Q: This site on a metallopeptidase family protein from Eubacteriales mixes acidic loops with exposed methionines and aromatic rings. How can a nanobody cover the oily patches while satisfying the charges beside them?

A: Replacing its residues one at a time offers clues. All structures and binding outcomes here are computed predictions, with no assay behind them.

Q: Here are the sequences, with the nanobody numbered sequentially rather than by an antibody scheme.

Target: MMPDIDTFTAWTDEACERLPEIFFRDLNLGVVVSEDLKISPDAIDDDLFILGQYERSAMGKAIYIYYGSFMKMYSDYTDNEIKDMIYHVLKHEFTHHMEGLANFRDLEVEDEIQLARYKEMKKNDHK

Starting nanobody: QVQLQESGGGLVQPGGSLRLSCAASGTFLRMGAVGWYRQAPGKERELVASIIPNGKTSYAESVEGRFTISRDNVKNTLYLQMNSLKPEDTAMYYCRDFIWDSWGQGTQVTVSS

This is the structural model for those sequences.
Amino acid sequence: MMPDIDTFTAWTDEACERLPEIFFRDLNLGVVVSEDLKISPDAIDDDLFILGQYERSAMGKAIYIYYGSFMKMYSDYTDNEIKDMIYHVLKHEFTHHMEGLANFRDLEVEDEIQLARYKEMKKNDHK
Amino acid sequence: QVQLQESGGGLVQPGGSLRLSCAASGTFLRMGAVGWYRQAPGKERELVASIIPNGKTSYAESVEGRFTISRDNVKNTLYLQMNSLKPEDTAMYYCRDFIWDSWGQGTQVTVSS
């Protein structure tokens, strides 16, 4: 039941088409599907995976979606369940991007604040 | 959106047992990567047990064989069964969803020597 990466990328593109165009403003590196398996630094046995990540760097702003992580977590799930999860992970990562757009005057300071909030976070979905 | 609420902590003798519960709102517990952390006074929060969507579990060495993580996808509840408790297990215990970065408010476990 596991899609190949080309199929997964098509599903990710479909999920992006469902999102308002304003979400993509200033996301100059776009949504990038990576084949990588991304392991959480908190993992005990290298078995806790990161599905998506919003990154800001000198190169710009991107959202990564980790195909390898999805396949490890959802190997026994249906295509529709995986598609739904891609959409929800995208919405979550775009929340971080939209927070940055709302505070555009102080973006560099916000990176440090956002990292601190992530480490102290008691909830992941504020929307 | 996932909201998490822990319960089941308390005072227990060494060698005793407790079962912690973490009630989750919404349907994402089945799809979530979830775990239990603990934080003893003056120490950093540490992950003691985790369970991912395919059912694989992992445990910190300090609790393996004594603690069991499980979830009930019908009740949308995460559990931590803690057996053979030791004074060093005294801590505030938190549940967390790693996908949404959601945390509960915590429940205190105290094992008196």
């Amino acid at each position: 039941m596991m899609p190949d990466i080309d199929t997964f990328t098509a599903w990710t593109d479909e999920a992006c088409e469902r999102l308002p165009e304003i979400f993509f403003r200033d996301l100059n590196l776009g949504v990038v599907v990576s084949e990588d398996l991304k392991i959480s630094p908190d993992a005990i046995d290298d078995d806790l995976f990161i599905l998506g990540q919003y990154e800001r760097s000198a190169m710009g702003k991107a959202i990564y979606i980790y195909y390898g992580s999805f396949m490890k977590m959802y190997s026994d799930y249906t295509d529709n369940e995986i598609k739904d999860m891609i959409y929800h992970v995208l919405k979550h990562e775009f929340t971080h991007h939209m927070e940055g757009l709302a505070n555009f005057r102080d973006l560099e300071v916000e990176d440090e604040i956002q990292l601190a909030r992530y480490k102290e976070m008691k909830k992941n979905d504020h929307k | 959106q996932v909201q998490l609420q822990e319960s089941g902590g308390g005072l227990v003798q060494p060698g005793g047992s407790l079962r912690l519960s973490c009630a989750a709102s919404g349907t994402f517990l089945r799809m979530g990567a979830v775990g239990w952390y603990r934080q003893a006074p003056g120490k950093e929060r540490e992950l003691v047990a985790s369970i991912i969507p395919n059912g694989k579990t992992s445990y910190a060495e300090s609790v393996e064989g004594r603690f069991t993580i499980s979830r009930d996808n019908v009740k949308n509840t995460l559990y931590l069964q803690m057996n053979s408790l030791k004074p060093e297990d005294t801590a505030m215990y938190y549940c967390r969803d790693f996908i949404w970065d959601s945390w509960g408010q915590g429940t205190q476990v105290t094992v008196s020597s």

The first variant is F98D, in CDR3, where the phenylalanine rests against target L48. Is predicted binding stronger or weaker?

A: Much weaker, and the model cannot place the binder reliably. Aspartate probably gives up a hydrophobic contact while bringing negative charge near an acidic loop.

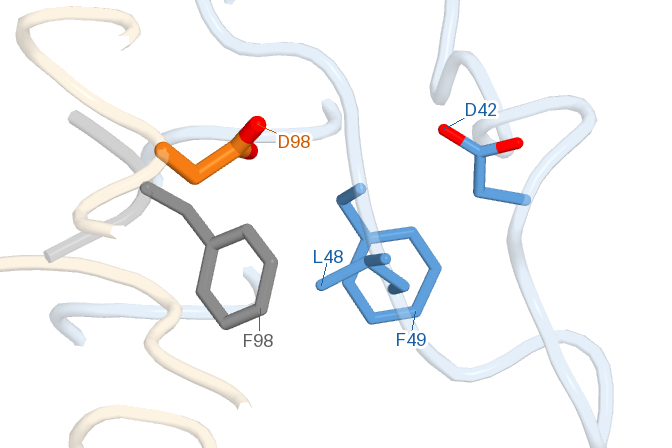
F98D near target D42, L48 and F49, with the old side chain gray, the new one orange and target residues blue. Here and below, any dashes link polar atoms that lie close in one sampled model; the discussion ignores those that don't recur across predictions.

Q: Y59, in CDR2, only grazes target I44 and D45. What's the predicted verdict on Y59L?

A: Indifferent: no real change. Leucine still brushes I44, so the ring seems to contribute little. The starting design stays.

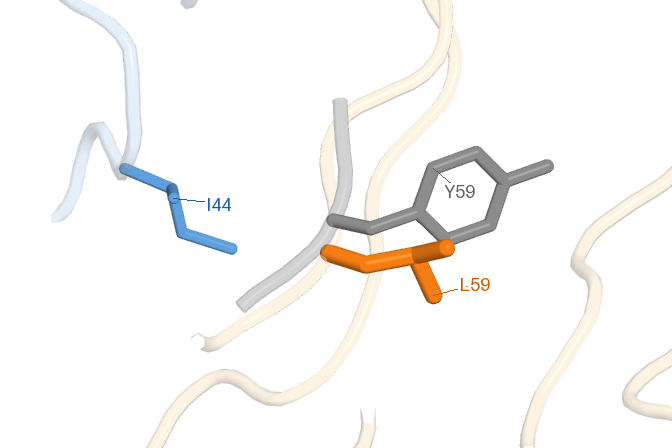
Y59L beside target I44.

Q: I52, also in CDR2, lightly touches target D47, L48 and F49. Is modelled binding preserved, improved or reduced following I52E?

A: Sharply reduced, with no dependable binding geometry. A carboxylate between two nonpolar side chains and an aspartate would likely be both poorly solvated and repelled.

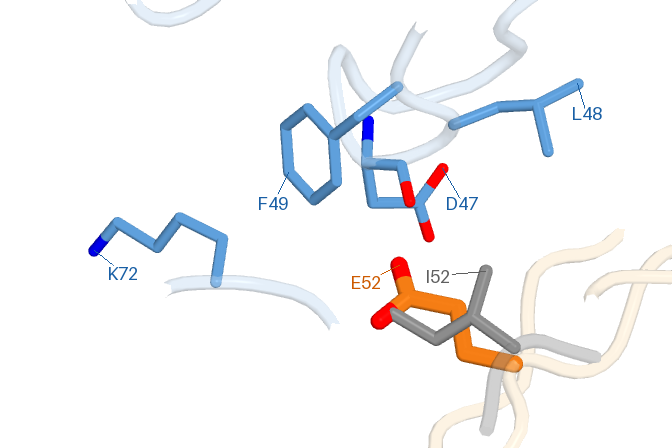
I52E laid onto the earlier design's pose, with target D47, L48, F49 and K72.

Q: P53 in CDR2 sits against target M73, Y74 and Y77, and its backbone hydrogen-bonds to Y77. Does P53F make predicted binding stronger or weaker?

A: Far weaker, and the complex becomes uncertain. Proline is compact and restrains the loop; phenylalanine may both overfill the space and loosen that restraint.

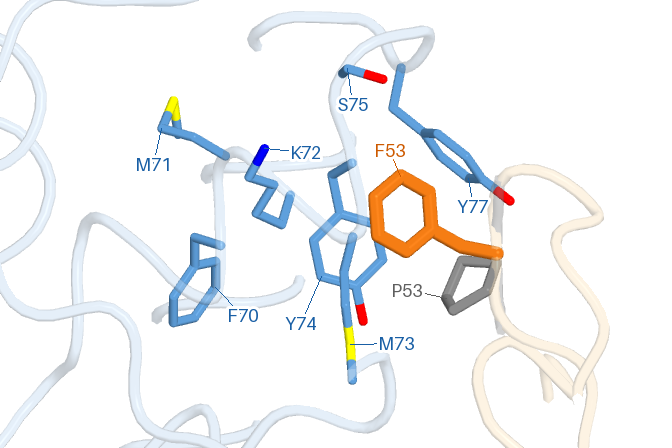
P53F laid onto the earlier design's pose, with target residues including M73, Y74 and Y77.

Q: A33 in CDR1 contacts target M73. What's the computed verdict on A33P?

A: Very unfavorable: much weaker binding, without a trustworthy pose. Proline adds bulk and removes a backbone NH, and either could disturb a close fit.

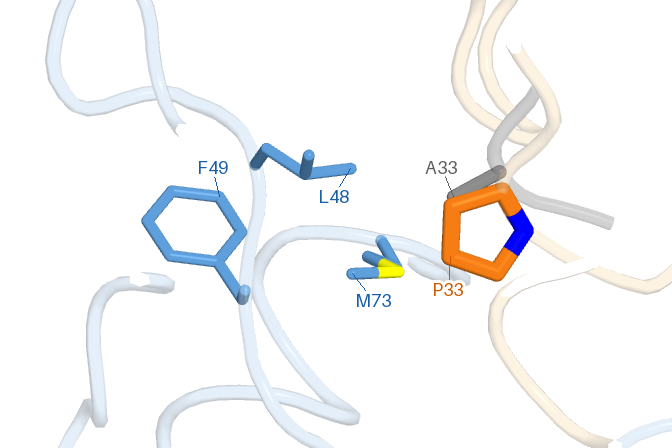
A33P near target L48, F49 and M73.

Q: Back to I52 and its light contact with target D47, L48 and F49. Does I52V preserve, improve or reduce predicted binding?

A: It preserves it. Valine still skims D47 and L48. Set beside glutamate, this suggests that nonpolar character matters more than one methyl group. Isoleucine stays.

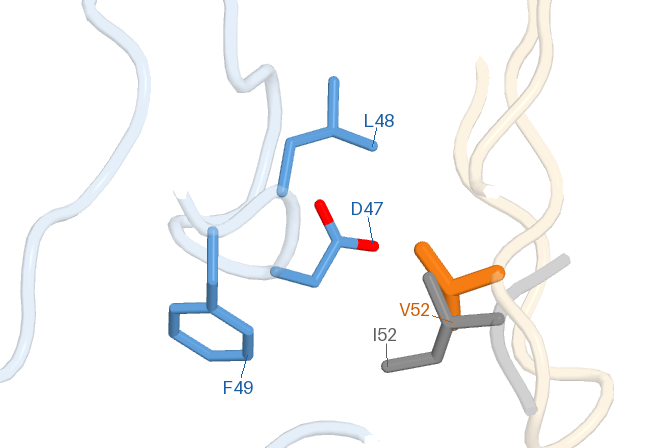
I52V near target D47, L48 and F49.

Q: F98Y adds a hydroxyl to the ring that lies on target L48. Stronger or weaker in the model?

A: Weaker, though less drastically than with aspartate, and again the placement is uncertain. Both replacements put oxygen into a spot that apparently prefers plain hydrocarbon.

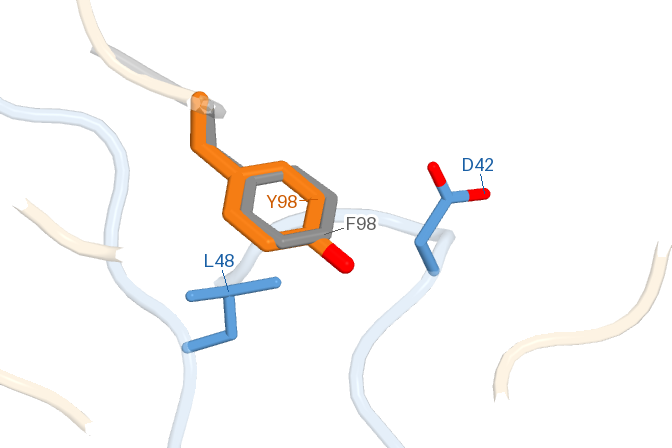
F98Y near target D42 and L48.

Q: K56 in CDR2 has no lasting contact with the target. What's the predicted verdict on K56T?

A: Favorable: stronger binding, making this the best design so far. Threonine packs against target D47, and binder I52 now settles onto L48 and F49, although binder A33 loses its packing on M73. A short, branched side chain may seat the loop better than a mobile lysine, even beside an acid.

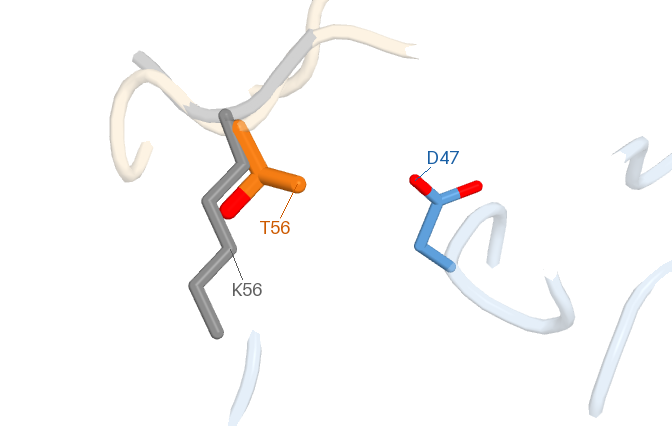
K56T beside target D47.

Q: With K56T carried forward, consider S58 in CDR2, which lies against target I44 and hydrogen-bonds to D45 and D47. Is computed binding preserved, improved or reduced following S58Y?

A: Greatly reduced, and no convincing arrangement emerges. Tyrosine keeps a hydroxyl, but probably holds it too far out to serve the two aspartates.

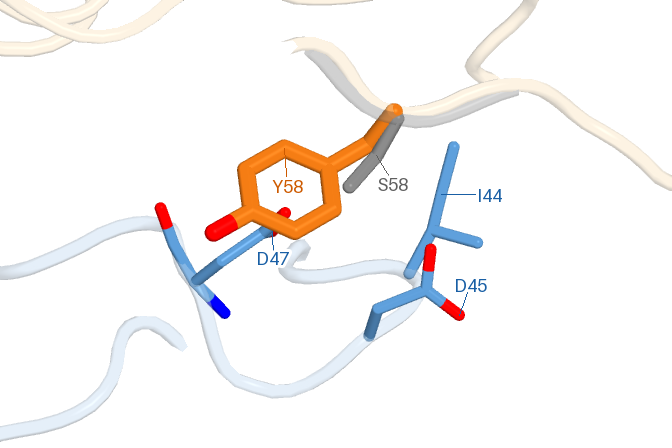
S58Y laid onto the earlier design's pose, with target I44, D45 and D47.

Q: Neighboring T57 just reaches target D47. Is the T57I variant predicted to bind more strongly or more weakly?

A: Neither; about equal. Isoleucine keeps that marginal contact, while binder I52 stops packing on target L48. The threonine hydroxyl appears dispensable, but the replacement is not kept.

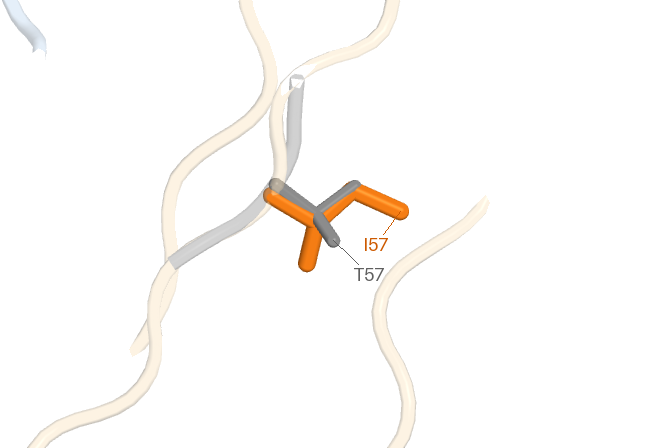
T57I, with no target residue close enough to draw.

Q: F28 in CDR1 makes no persistent target contact. What's the modelled verdict on F28S?

A: Favorable: stronger binding, so it joins K56T in the best design so far. Serine makes no steady contact either, which leaves the gain unexplained by the interface. An effect on loop shape is possible.

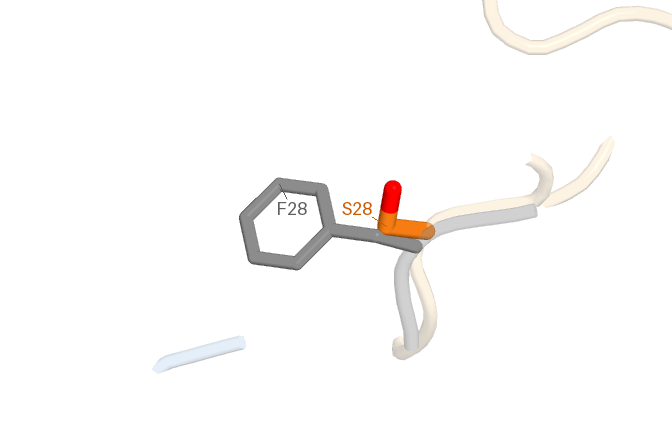
F28S, with no target residue close enough to draw.

Q: G32, in the same loop, also lacks a steady partner on the target. Does G32D preserve, improve or reduce predicted binding?

A: It improves it, and is carried forward too. Aspartate only brushes target M85, hardly enough to explain the result. Replacing flexible glycine might steady the loop that carries binder R30 and M31.

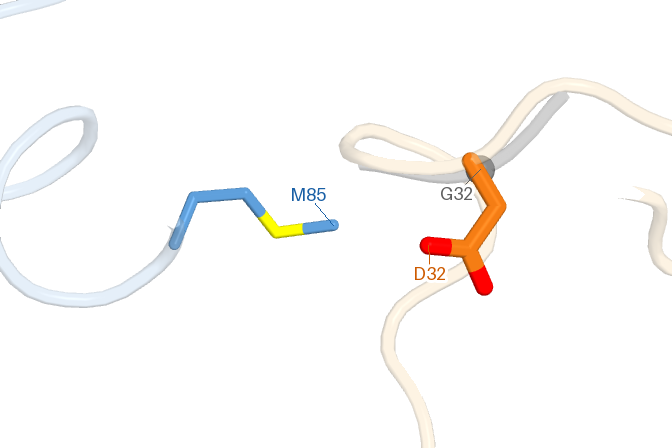
G32D beside target M85.

Q: Y59F removes the hydroxyl from the tyrosine that grazes target I44 and D45. Stronger or weaker, by prediction?

A: Neither; about equal. Phenylalanine keeps both faint contacts, so the hydroxyl seems to do little. Tyrosine remains.

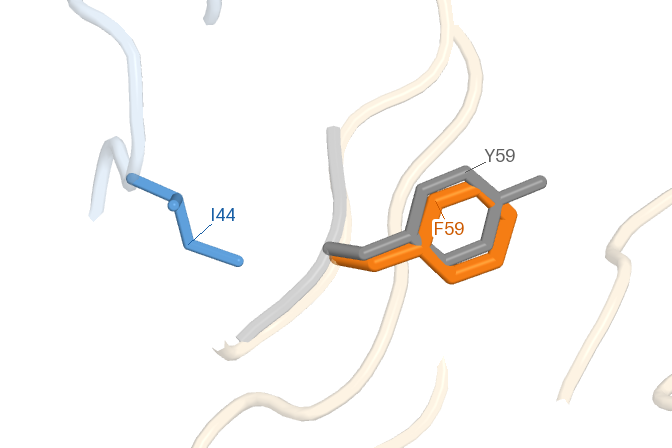
Y59F beside target I44.

Q: I99 in CDR3 nestles against target L51 and M85. What's the computed verdict on I99E?

A: Indifferent: no real change. Glutamate packs on the same two residues, perhaps using its methylene groups while the charge stays exposed to water. The best design so far retains isoleucine.

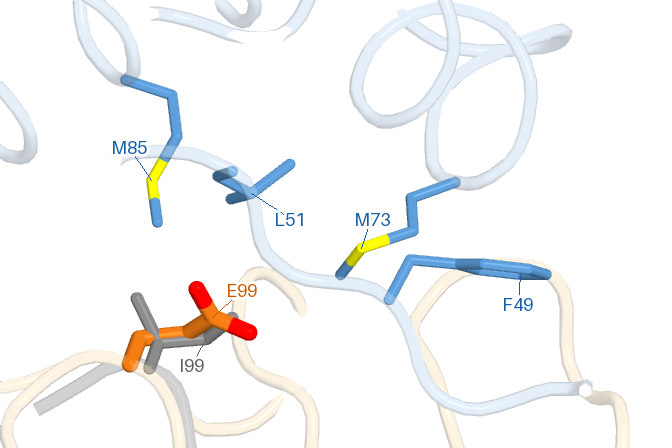
I99E among target F49, L51, M73 and M85.

Q: S58Y comes up again, now with F28S and G32D also present. The serine packs on target I44 and D45 and hydrogen-bonds to D45 and D47. Is predicted binding preserved, improved or reduced?

A: Heavily reduced. Tyrosine is left packing on D47 alone, both hydrogen bonds disappear, and binder T56 loses its contact with D47. This supports the idea that only a small donor fits this acidic loop.

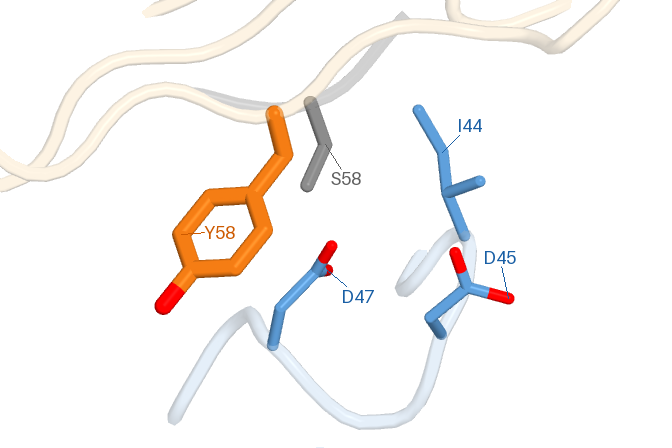
S58Y near target I44, D45 and D47.

Q: A33 now only skims target L48 and M73. Does A33V make modelled binding stronger or weaker?

A: Much weaker. Valine does pack on L48 and M73, and binder I52 reaches M73, but binder S58 loses its packing on I44. The added bulk may shift the binder out of register. Together with proline, it suggests little spare room, and shows that added contacts need not help.

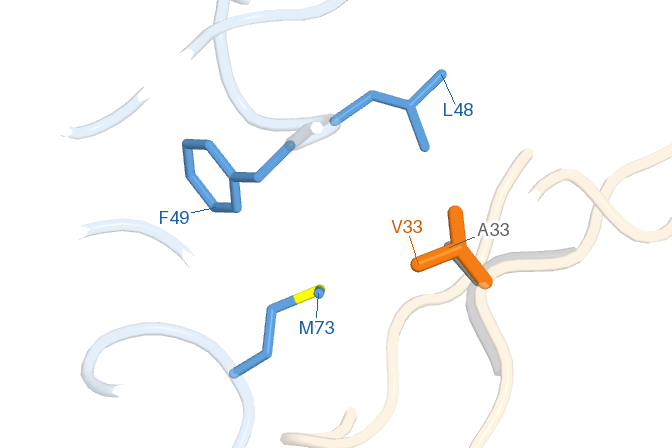
A33V near target L48, F49 and M73.

Q: Y59E puts an acid where tyrosine brushes target I44 and D45. What's the predicted verdict?

A: Indifferent: no real change, so it is not adopted. Glutamate just touches I44. Tolerance of leucine, phenylalanine and glutamate suggests a position at the wet rim of the interface.

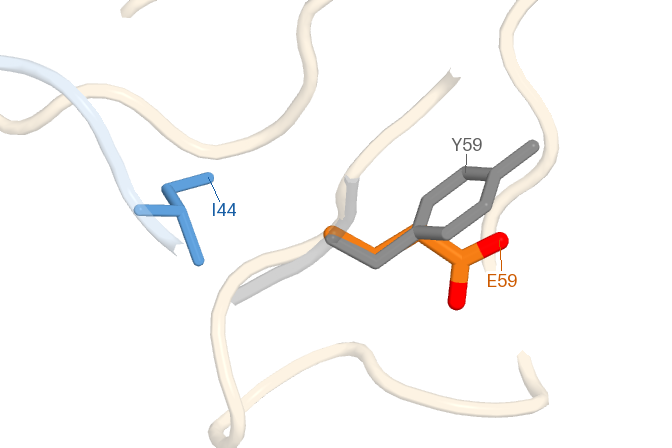
Y59E beside target I44.

Q: Which design is best overall?

A: The one with F28S/G32D/K56T, predicted to bind far better than the start, with a confidently modelled interface.

Final nanobody: QVQLQESGGGLVQPGGSLRLSCAASGTSLRMDAVGWYRQAPGKERELVASIIPNGTTSYAESVEGRFTISRDNVKNTLYLQMNSLKPEDTAMYYCRDFIWDSWGQGTQVTVSS

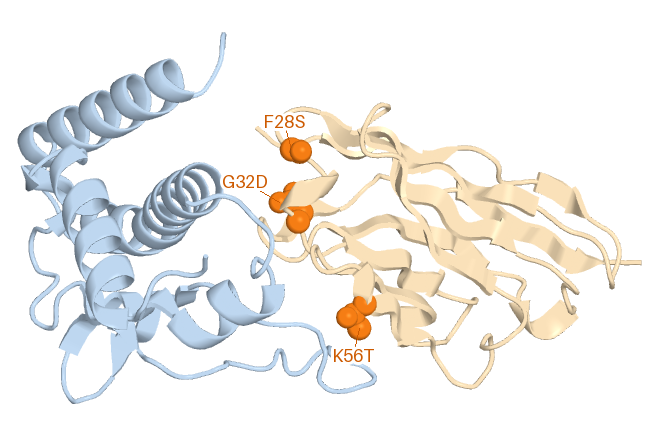
The whole final complex, with the target pale blue, the binder pale orange and the side chains that differ from the start as orange spheres.

Q: What does this target want from a binder?

A: The predictions favor compact side chains at the close-fitting spots: alanine at binder position 33, and proline at 53 against target M73, Y74 and Y77. The acidic loop suits a small hydrogen-bond donor, binder S58, for D45 and D47, with T56 alongside. Target L48 and F49 favor nonpolar partners: phenylalanine at binder position 98, and isoleucine or valine at 52. In CDR1, serine at 28 and aspartate at 32 are favored, apparently indirectly.

Other modelled contacts go untested by replacement. Binder R30 and R96 form salt bridges with target E81 and D42, and binder Y37 also hydrogen-bonds to D42. Binder M31 lies across target Y74, Y77, E81 and M85, binder W100 covers M85, H88, V89 and H92, and binder L47 meets target I44.

Binder positions 57, 59 and 99 accept the replacements tried without predicted gain. The predictions argue against extra bulk at 33, 53 and 58, acids at 52 and 98, and even an added hydroxyl at 98.